Substitutions in a minibinder against a heptose bisphosphate phosphatase

The target was D,D-heptose 1,7-bisphosphate phosphatase from unclassified Elusimicrobiota, or possibly one domain of it.

Target sequence: MAKQNKRNRAVFLDRDGTIIAERNYLRRVKDVKLLKGSVEAMKLLKALGYKLIIVTNQSGIGRGYLTENKLAQIHKYLLKLLKSKGVKIDGIYYCPHHPDEKCACRKPNTELVKLARDRFNLDLKKSFTVGDHTGDFRLGRNMGGKGIFVKSGHWKHEQKKIDASGGAVRPDYTAANILAAAKLIERVS

Starting binder sequence: MSEDEKKEKRYERALRRILKFYKKNYPGSRIEFEVTIFMDGKPPQKVTVKDSEEALSSFSSYLSKLDVSSLSLEVVIYMPDGEKIVFYGVKLS

Co-folded model of the target and the binder:
Amino acid sequence: MAKQNKRNRAVFLDRDGTIIAERNYLRRVKDVKLLKGSVEAMKLLKALGYKLIIVTNQSGIGRGYLTENKLAQIHKYLLKLLKSKGVKIDGIYYCPHHPDEKCACRKPNTELVKLARDRFNLDLKKSFTVGDHTGDFRLGRNMGGKGIFVKSGHWKHEQKKIDASGGAVRPDYTAANILAAAKLIERVS
Amino acid sequence: MSEDEKKEKRYERALRRILKFYKKNYPGSRIEFEVTIFMDGKPPQKVTVKDSEEALSSFSSYLSKLDVSSLSLEVVIYMPDGEKIVFYGVKLS
Repeated sequence: MAKQNKRNRAVFLDRDGTIIAERNYLRRVKDVKLLKGSVEAMKLLKALGYKLIIVTNQSGIGRGYLTENKLAQIHKYLLKLLKSKGVKIDGIYYCPHHPDEKCACRKPNTELVKLARDRFNLDLKKSFTVGDHTGDFRLGRNMGGKGIFVKSGHWKHEQKKIDASGGAVRPDYTAANILAAAKLIERVS
Repeated sequence: MSEDEKKEKRYERALRRILKFYKKNYPGSRIEFEVTIFMDGKPPQKVTVKDSEEALSSFSSYLSKLDVSSLSLEVVIYMPDGEKIVFYGVKLS
């Protein structure tokens, strides 16, 4: 067999409704609020050796509700807040497009995780997605990894999509929140 | 102005706008763009573009030699304390 460098593993985290409180097009730094258990979850995942990468759909930019500069300010604050609590995020990847543009980067499309794969030398088969939308766990399955659905944020109306699918659209795992998802990853990895 | 010149100049202006935004938000940082260049019927190319006038101008000149359909962009931010902490996926067409 050809010699290969050991590849890294990642947990791809949704931002809104998973790490921070959902604000329906968050556009003010002052509205950034960590969800209970987020810091503990991310510390556990880092201790397990995972890269932590945020992947978020930010259609508010394409819809004209916020600017790229405002999003950068929000992410600067979020990264500073997490660092002050002992958490380092390895990357933030976002899709700015209006859904009608049918871009290649809006979750559950895999463009963003493939960019991260190349940058961080990731084994996507050993990696997870975590989020409160069907697009998050579908991203996990589409990339060849595992998708974890969390029952935080907007999970209830996403659950309706899962139920209506008759089993065709389902996560690999379901967890109460990001901390429960991190503990699940610890058990199965 | 030719459409080809306008296209690579339009991409250059976009990178300069993005650079300005991130320099303002991360003072004292050094910024690199990791660019994936998509061309119809050809494999994508990856290029690193540093945050200098020479690099941006050279990149624009390089693009003028290619039949570019779109760009995908990662923004790599090197903080003064040596931390490399932020990547963004941005698509330009």

Nothing was measured in the lab, so every structure and effect described here is a computed prediction.

Step 1 placed D67S in a binder loop, and the predicted affinity rose. Neither aspartate nor serine kept a steady contact with the target, so the effect was presumably indirect. Elsewhere, binder K91 gained a backbone hydrogen bond to target H97 and packing against H97 and E111, while binder E34 lost its packing and salt bridge with target R119. The D67S design became the reference.

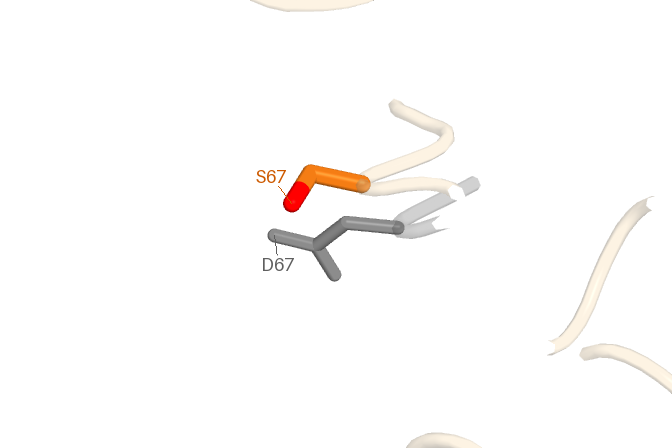
D67S, with no target residue near enough to draw; close-ups show the old side chain in gray, the new in orange and target residues in blue. Throughout, dashed lines are the polar contacts of just the one model drawn; only those that persist from model to model count as bonds in the text.

Step 2 tested mutant E83D, in the binder's fourth strand, and modelled binding was diminished. Both acids formed a salt bridge with target K83, but binder K91 stopped packing against target H97. Aspartate is one methylene shorter, so keeping the bridge may have required a small shift of the binder. The reference kept E83.

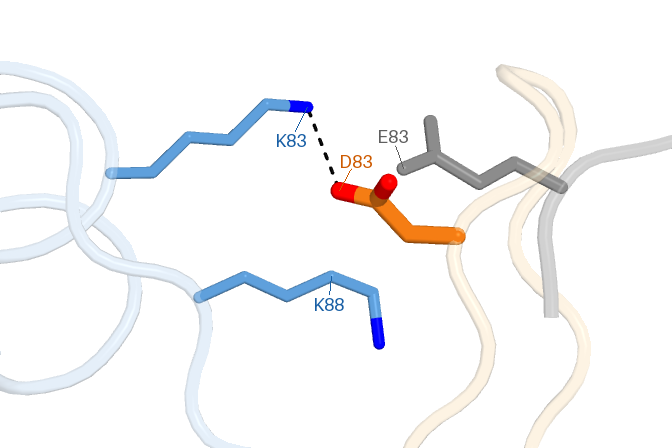
E83D with target K83 and K88.

In step 3, predicted binding strength for the third-strand variant V76I seemed lower than for the reference. Valine had only grazed target R119, whereas isoleucine packed against it, and binder E34 regained its bridge to that arginine. However, binder Y22 lost its packing on target A72, and binder K91 its backbone bond to target H97. A repulsive pairing of binder K84 with R119 also vanished. The extra bulk may have improved one spot at the expense of the wider fit, and V76 stayed.

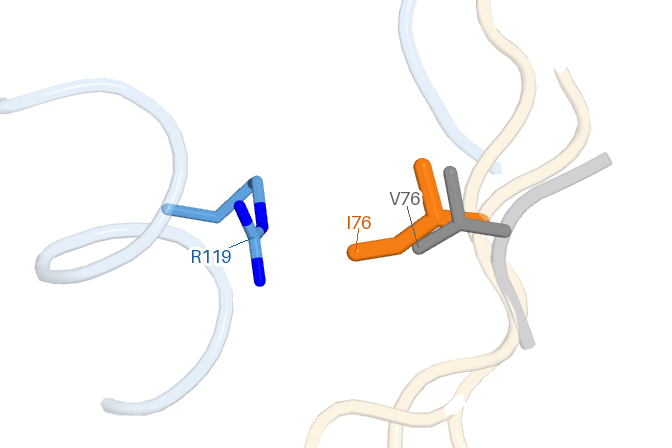
V76I beside target R119.

When the binder carried E74Y in step 4, its expected affinity fell sharply. In the third strand, E74 had hydrogen-bonded to target Y93, packed against Y93 and R119, and formed a salt bridge with R119. Tyrosine is bulkier and cannot supply that charge. The variant could not be placed on the target with confidence and was discarded.

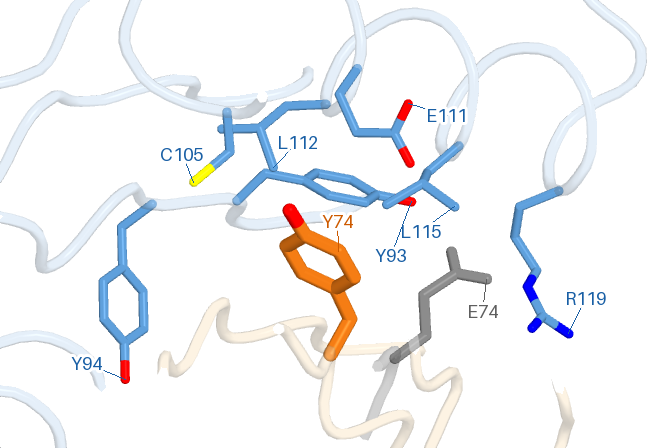
E74Y among target residues including Y93, L115 and R119.

Step 5 gave mutant S93G, at the binder's C-terminus, and computed binding was weakened. Neither residue touched the target steadily, yet nearby binder K91 lost its backbone bond to target H97 and its packing and salt bridge with target E111. Glycine may have loosened the tail that held K91. The serine was retained.

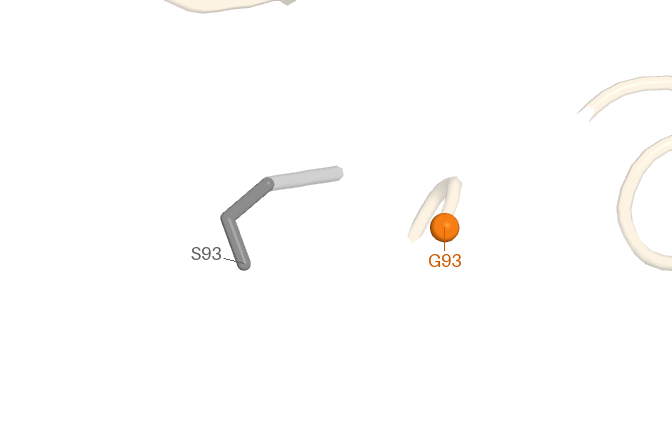
S93G, with the old binder laid onto the new pose and no target residue close enough to draw.

In step 6, binding for the double variant E34I and F38L was predicted to be far weaker than for the reference. Both positions lay in the binder's first strand, where E34 had only brushed target R119 and F38 target E111. No reliable binding arrangement emerged, and the pair was dropped. Such light contacts did not explain the loss, and neither substitution could be singled out.

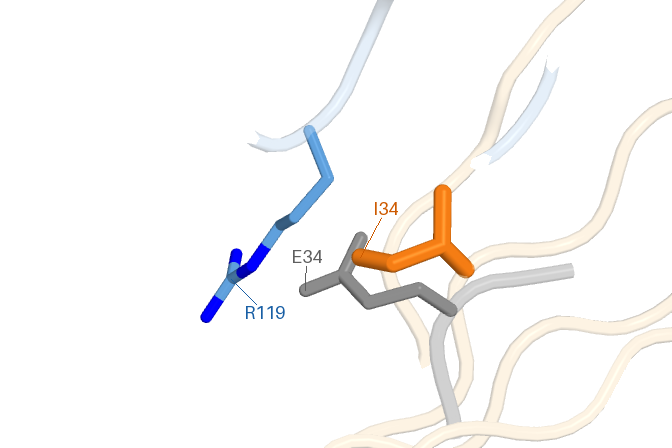
E34I, one of the two substitutions, beside target R119.

With E74A in the binder at step 7, the modelled affinity dropped steeply. Alanine has no carboxylate to bond with target Y93 or pair with R119, and little surface to pack against either. The complex became uncertain, and E74 stayed. Since a small residue fared as poorly as tyrosine, crowding alone was an unlikely explanation.

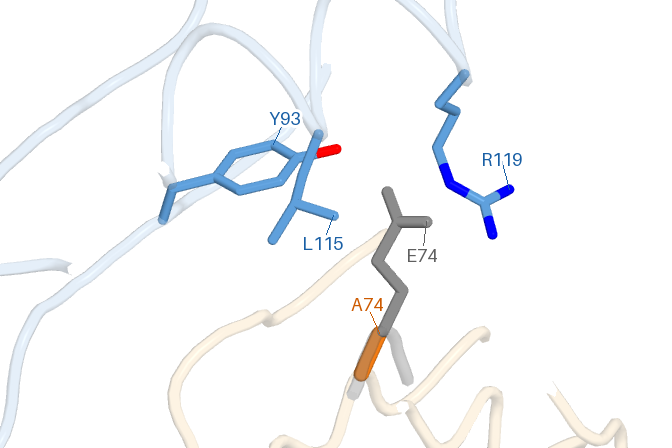
E74A with target Y93, L115 and R119.

Step 8 tested mutant E74R, and predicted binding was greatly diminished. Arginine offered a long, polar side chain, but it exchanged the negative partner of target R119 for another positive charge. No trustworthy placement was found, as might be expected if this site needed an acid. The reference was unchanged.

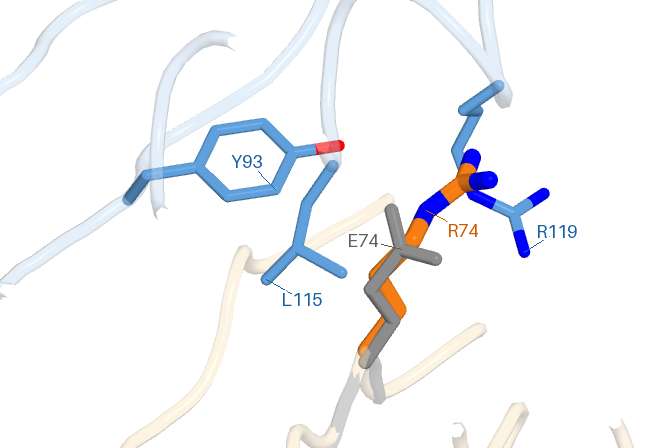
E74R laid onto the earlier design's pose, with target Y93, L115 and R119.

In step 9, computed binding strength for Y22F, in the binder's first helix, came out far below that of the reference. Y22 had packed against target A72, and phenylalanine kept the ring while removing only the hydroxyl. Even so, the binder's position on the target became doubtful. The packing contact did not account for this sensitivity, and the tyrosine was kept.

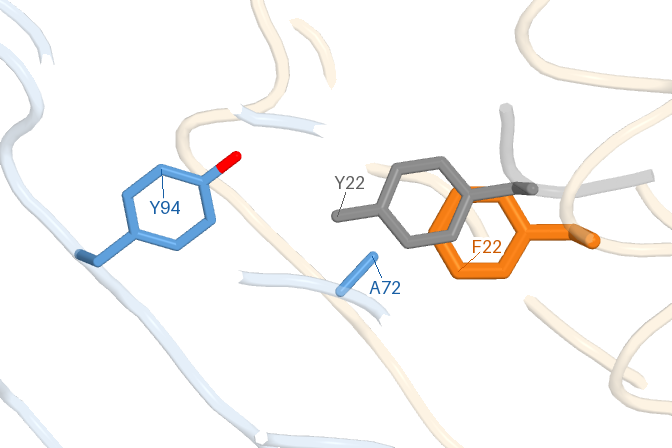
Y22F with target A72 and Y94.

When the fourth strand carried F87D in step 10, the expected affinity fell a long way. Binder F87 had made only a glancing contact with target I92, and the aspartate variant had no dependable bound arrangement. A charge is costly to bury, so the ring may have served a nonpolar environment, either at the interface or within the binder's own fold. F87 remained.

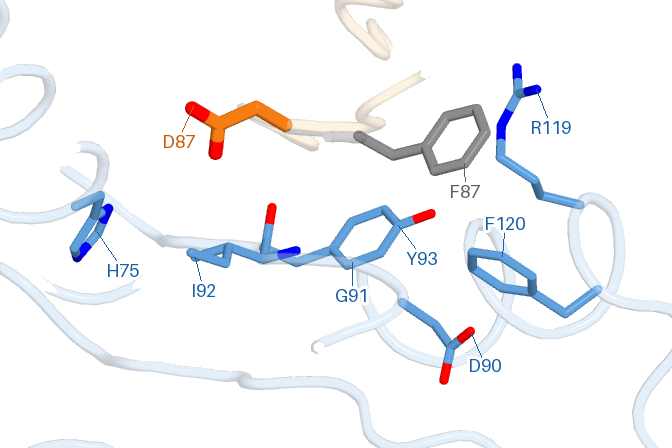
F87D among target residues including H75, I92 and Y93.

Step 11 gave mutant V90E, in the loop after the fourth strand, and modelled binding was severely reduced. Valine had lightly touched target Y94, whereas with glutamate the complex could not be modelled convincingly. A longer, charged side chain may have been a poor neighbour for that ring, though so slight a contact left the cause open. The substitution was not kept.

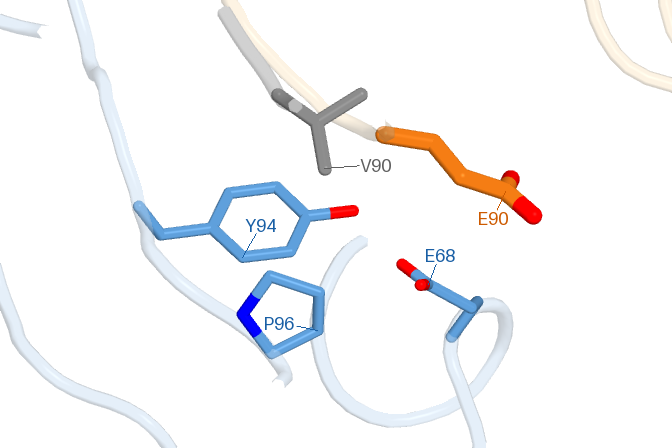
V90E with target E68, Y94 and P96.

In step 12, predicted binding for the fourth-strand variant Y88E was much weaker than for the reference. In the reference, binder Y88 had only grazed target I92. Glutamate put a charge near that hydrophobic residue, which may have been unfavorable, but the resulting placement was too uncertain to show what happened. The reference stood.

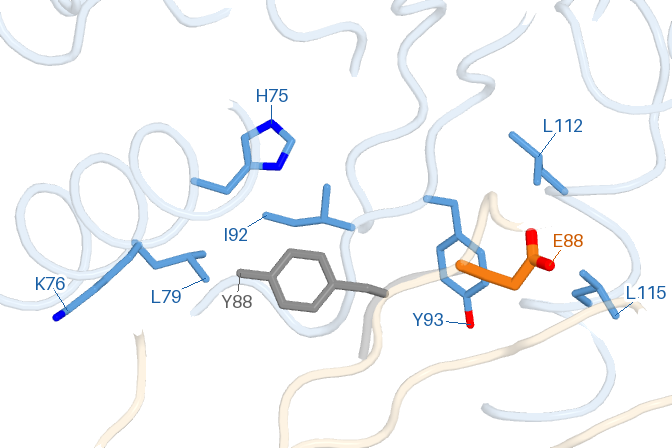
Y88E among target residues including L79, I92 and Y93.

With E74I in the binder at step 13, the computed affinity fell heavily. Isoleucine suits a strand and offers packing surface, but it could replace neither the hydrogen bond to target Y93 nor the salt bridge to R119. Again no credible complex emerged, and E74 stayed. Aromatic, small, basic and aliphatic replacements had all fared alike, pointing to the carboxylate as the feature that mattered.

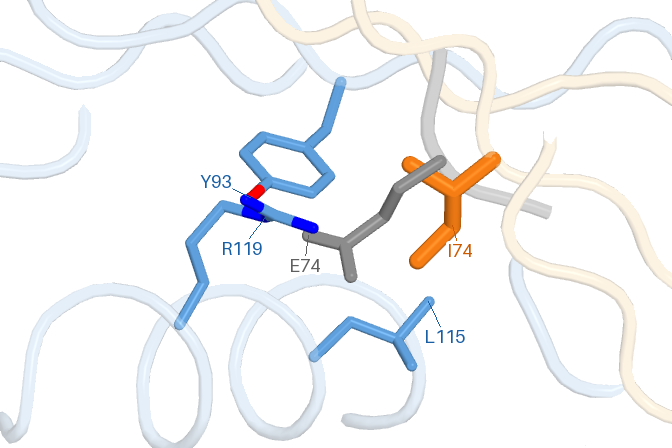
E74I with target Y93, L115 and R119.

Step 14 tested mutant F87K, and expected binding was strongly diminished. The light contact of binder F87 with target I92 gave way to an unresolved binding arrangement, so the substitution was discarded. Both signs of charge had now fared badly here, which suggested a need for nonpolar bulk more than any charge preference.

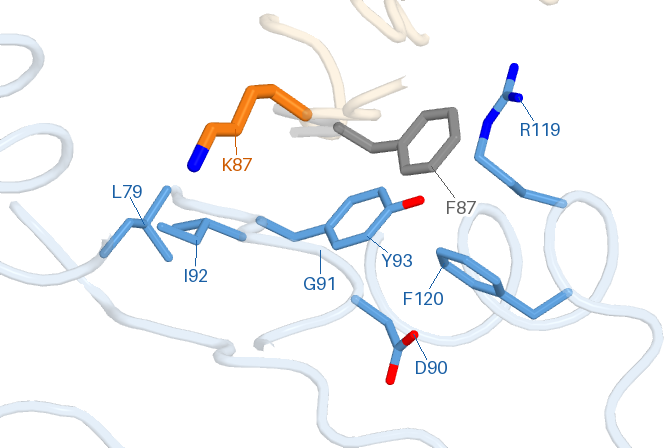
F87K laid onto the earlier design's pose, with target residues including L79, I92 and F120.

In step 15, predicted binding strength for Y88G was far higher than for the reference. Where tyrosine had scarcely touched target I92, glycine formed backbone-to-backbone hydrogen bonds with both I92 and Y94, the pairing seen between neighbouring β-strands. Removing the side chain probably let the two backbones approach, which glutamate would not have allowed. Binder E34 regained its bridge to target R119, and binder K91 traded its contacts with target H97 and E111 for packing on P96. This design, carrying D67S and Y88G, became the reference.

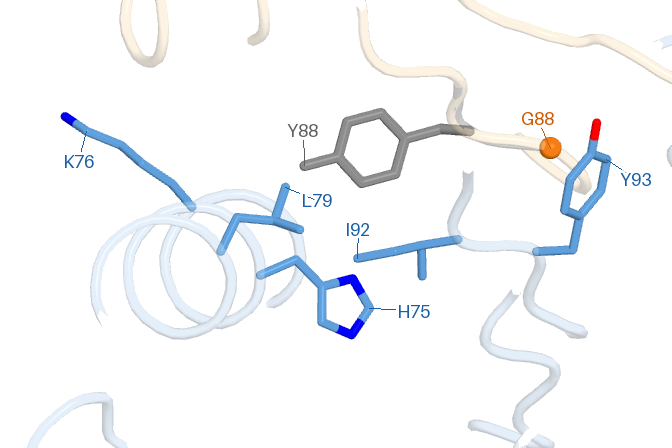
Y88G among target residues including L79, I92 and Y93.

When the fourth strand carried K84S in step 16, the modelled affinity held about steady. Lysine and serine both hydrogen-bonded to target K88 through the backbone, an interaction that needs no particular side chain. Binder I85 gained packing on target I89 and G91, while binder F21 lost packing on target A72, and these changes may have offset each other. The reference kept K84.

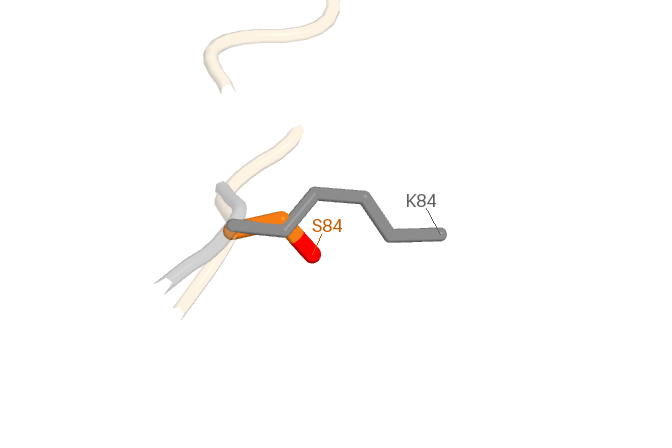
K84S, with no target residue near enough to draw.

Step 17 combined G88S with K91F, and computed binding was greatly weakened. Binder S88 kept the backbone bonds to target I92 and Y94 and added packing on Y93, while loop position 91 moved its packing from target P96 to C105. Three other contacts disappeared: the binder E34 bridge to target R119, the binder S72 hydrogen bond to target E111, and binder V90 packing on target Y94. Either new side chain could have nudged the binder out of position, so the loss belonged to the pair, and neither was kept.

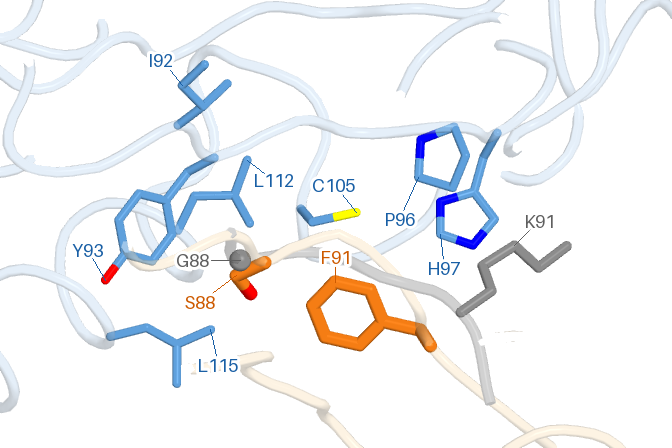
G88S and K91F among target residues including I92, Y93, P96 and C105.

In step 18, predicted binding for the double variant F38Y and I85F was stronger than for the reference. In the binder's first strand, F38 had lacked a steady target contact, whereas tyrosine packed against target E111. In the fourth strand, phenylalanine packed on target L79 as isoleucine had, offering a broader nonpolar face. Binder D81 lost its salt bridge with target K83. Better packing may have outweighed that loss, though the two contributions could not be separated. Both were carried forward.

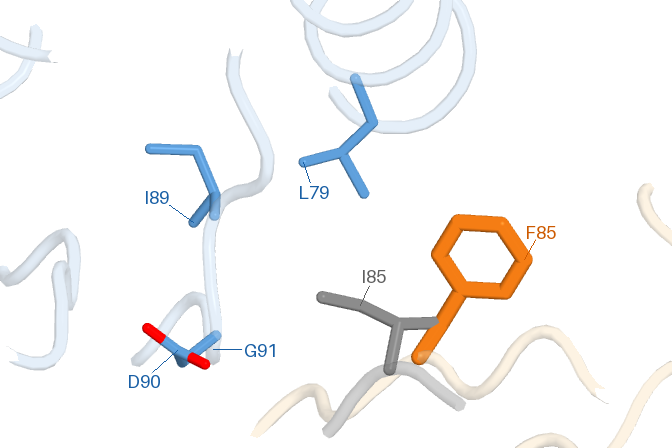
I85F, one of the two substitutions, with target L79, I89, D90 and G91.

The best design overall carried F38Y, D67S, I85F and Y88G. Its interface was modelled with confidence, and it was predicted to bind far better than the starting binder.

Final binder sequence: MSEDEKKEKRYERALRRILKFYKKNYPGSRIEFEVTIYMDGKPPQKVTVKDSEEALSSFSSYLSKLSVSSLSLEVVIYMPDGEKFVFGGVKLS

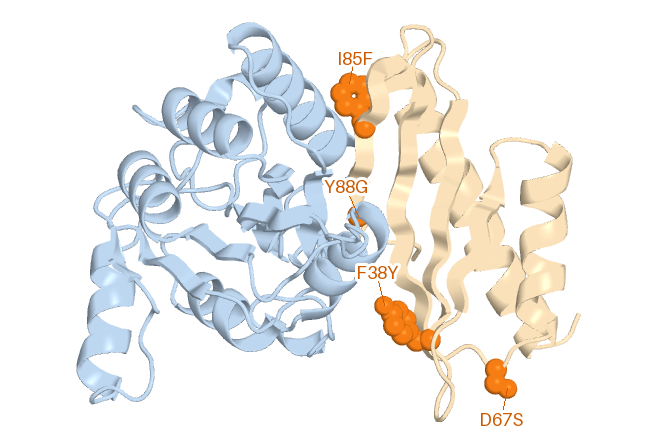
The final complex, with the target in pale blue, the binder in pale orange and side chains that differ from the start as orange spheres.

For this target, the predictions favored a binder strand paired with the target strand at I92 and Y94. In the final model, binder V86 and G88 supplied those backbone bonds, and glycine at 88 was the largest gain traceable to one substitution. Nonpolar side chains surrounded the pairing: binder F85 on target L79, V86 on Y93, R119 and F120, F87 on L79 and I92, and V90 on Y94. The binder's first helix added F21, Y22, N25 and Y26 along target E68 to K76, with tyrosine preferred to phenylalanine at 22.

The predictions also favored acids facing the target's basic residues. The clearest case was binder E74 against target Y93 and R119, supported by binder E34 at R119 and by binder E83, in preference to aspartate, at target K83. Away from steady contact, serine was favored over aspartate at binder position 67 and over glycine at 93. The changes to avoid were removing the carboxylate at binder position 74, putting a charge at 87, placing glutamate at 88 or 90, and enlarging V76 to isoleucine. The pairs E34I with F38L and G88S with K91F were also disfavored. Added packing was no guarantee of a predicted gain, particularly when contacts elsewhere on the interface were lost.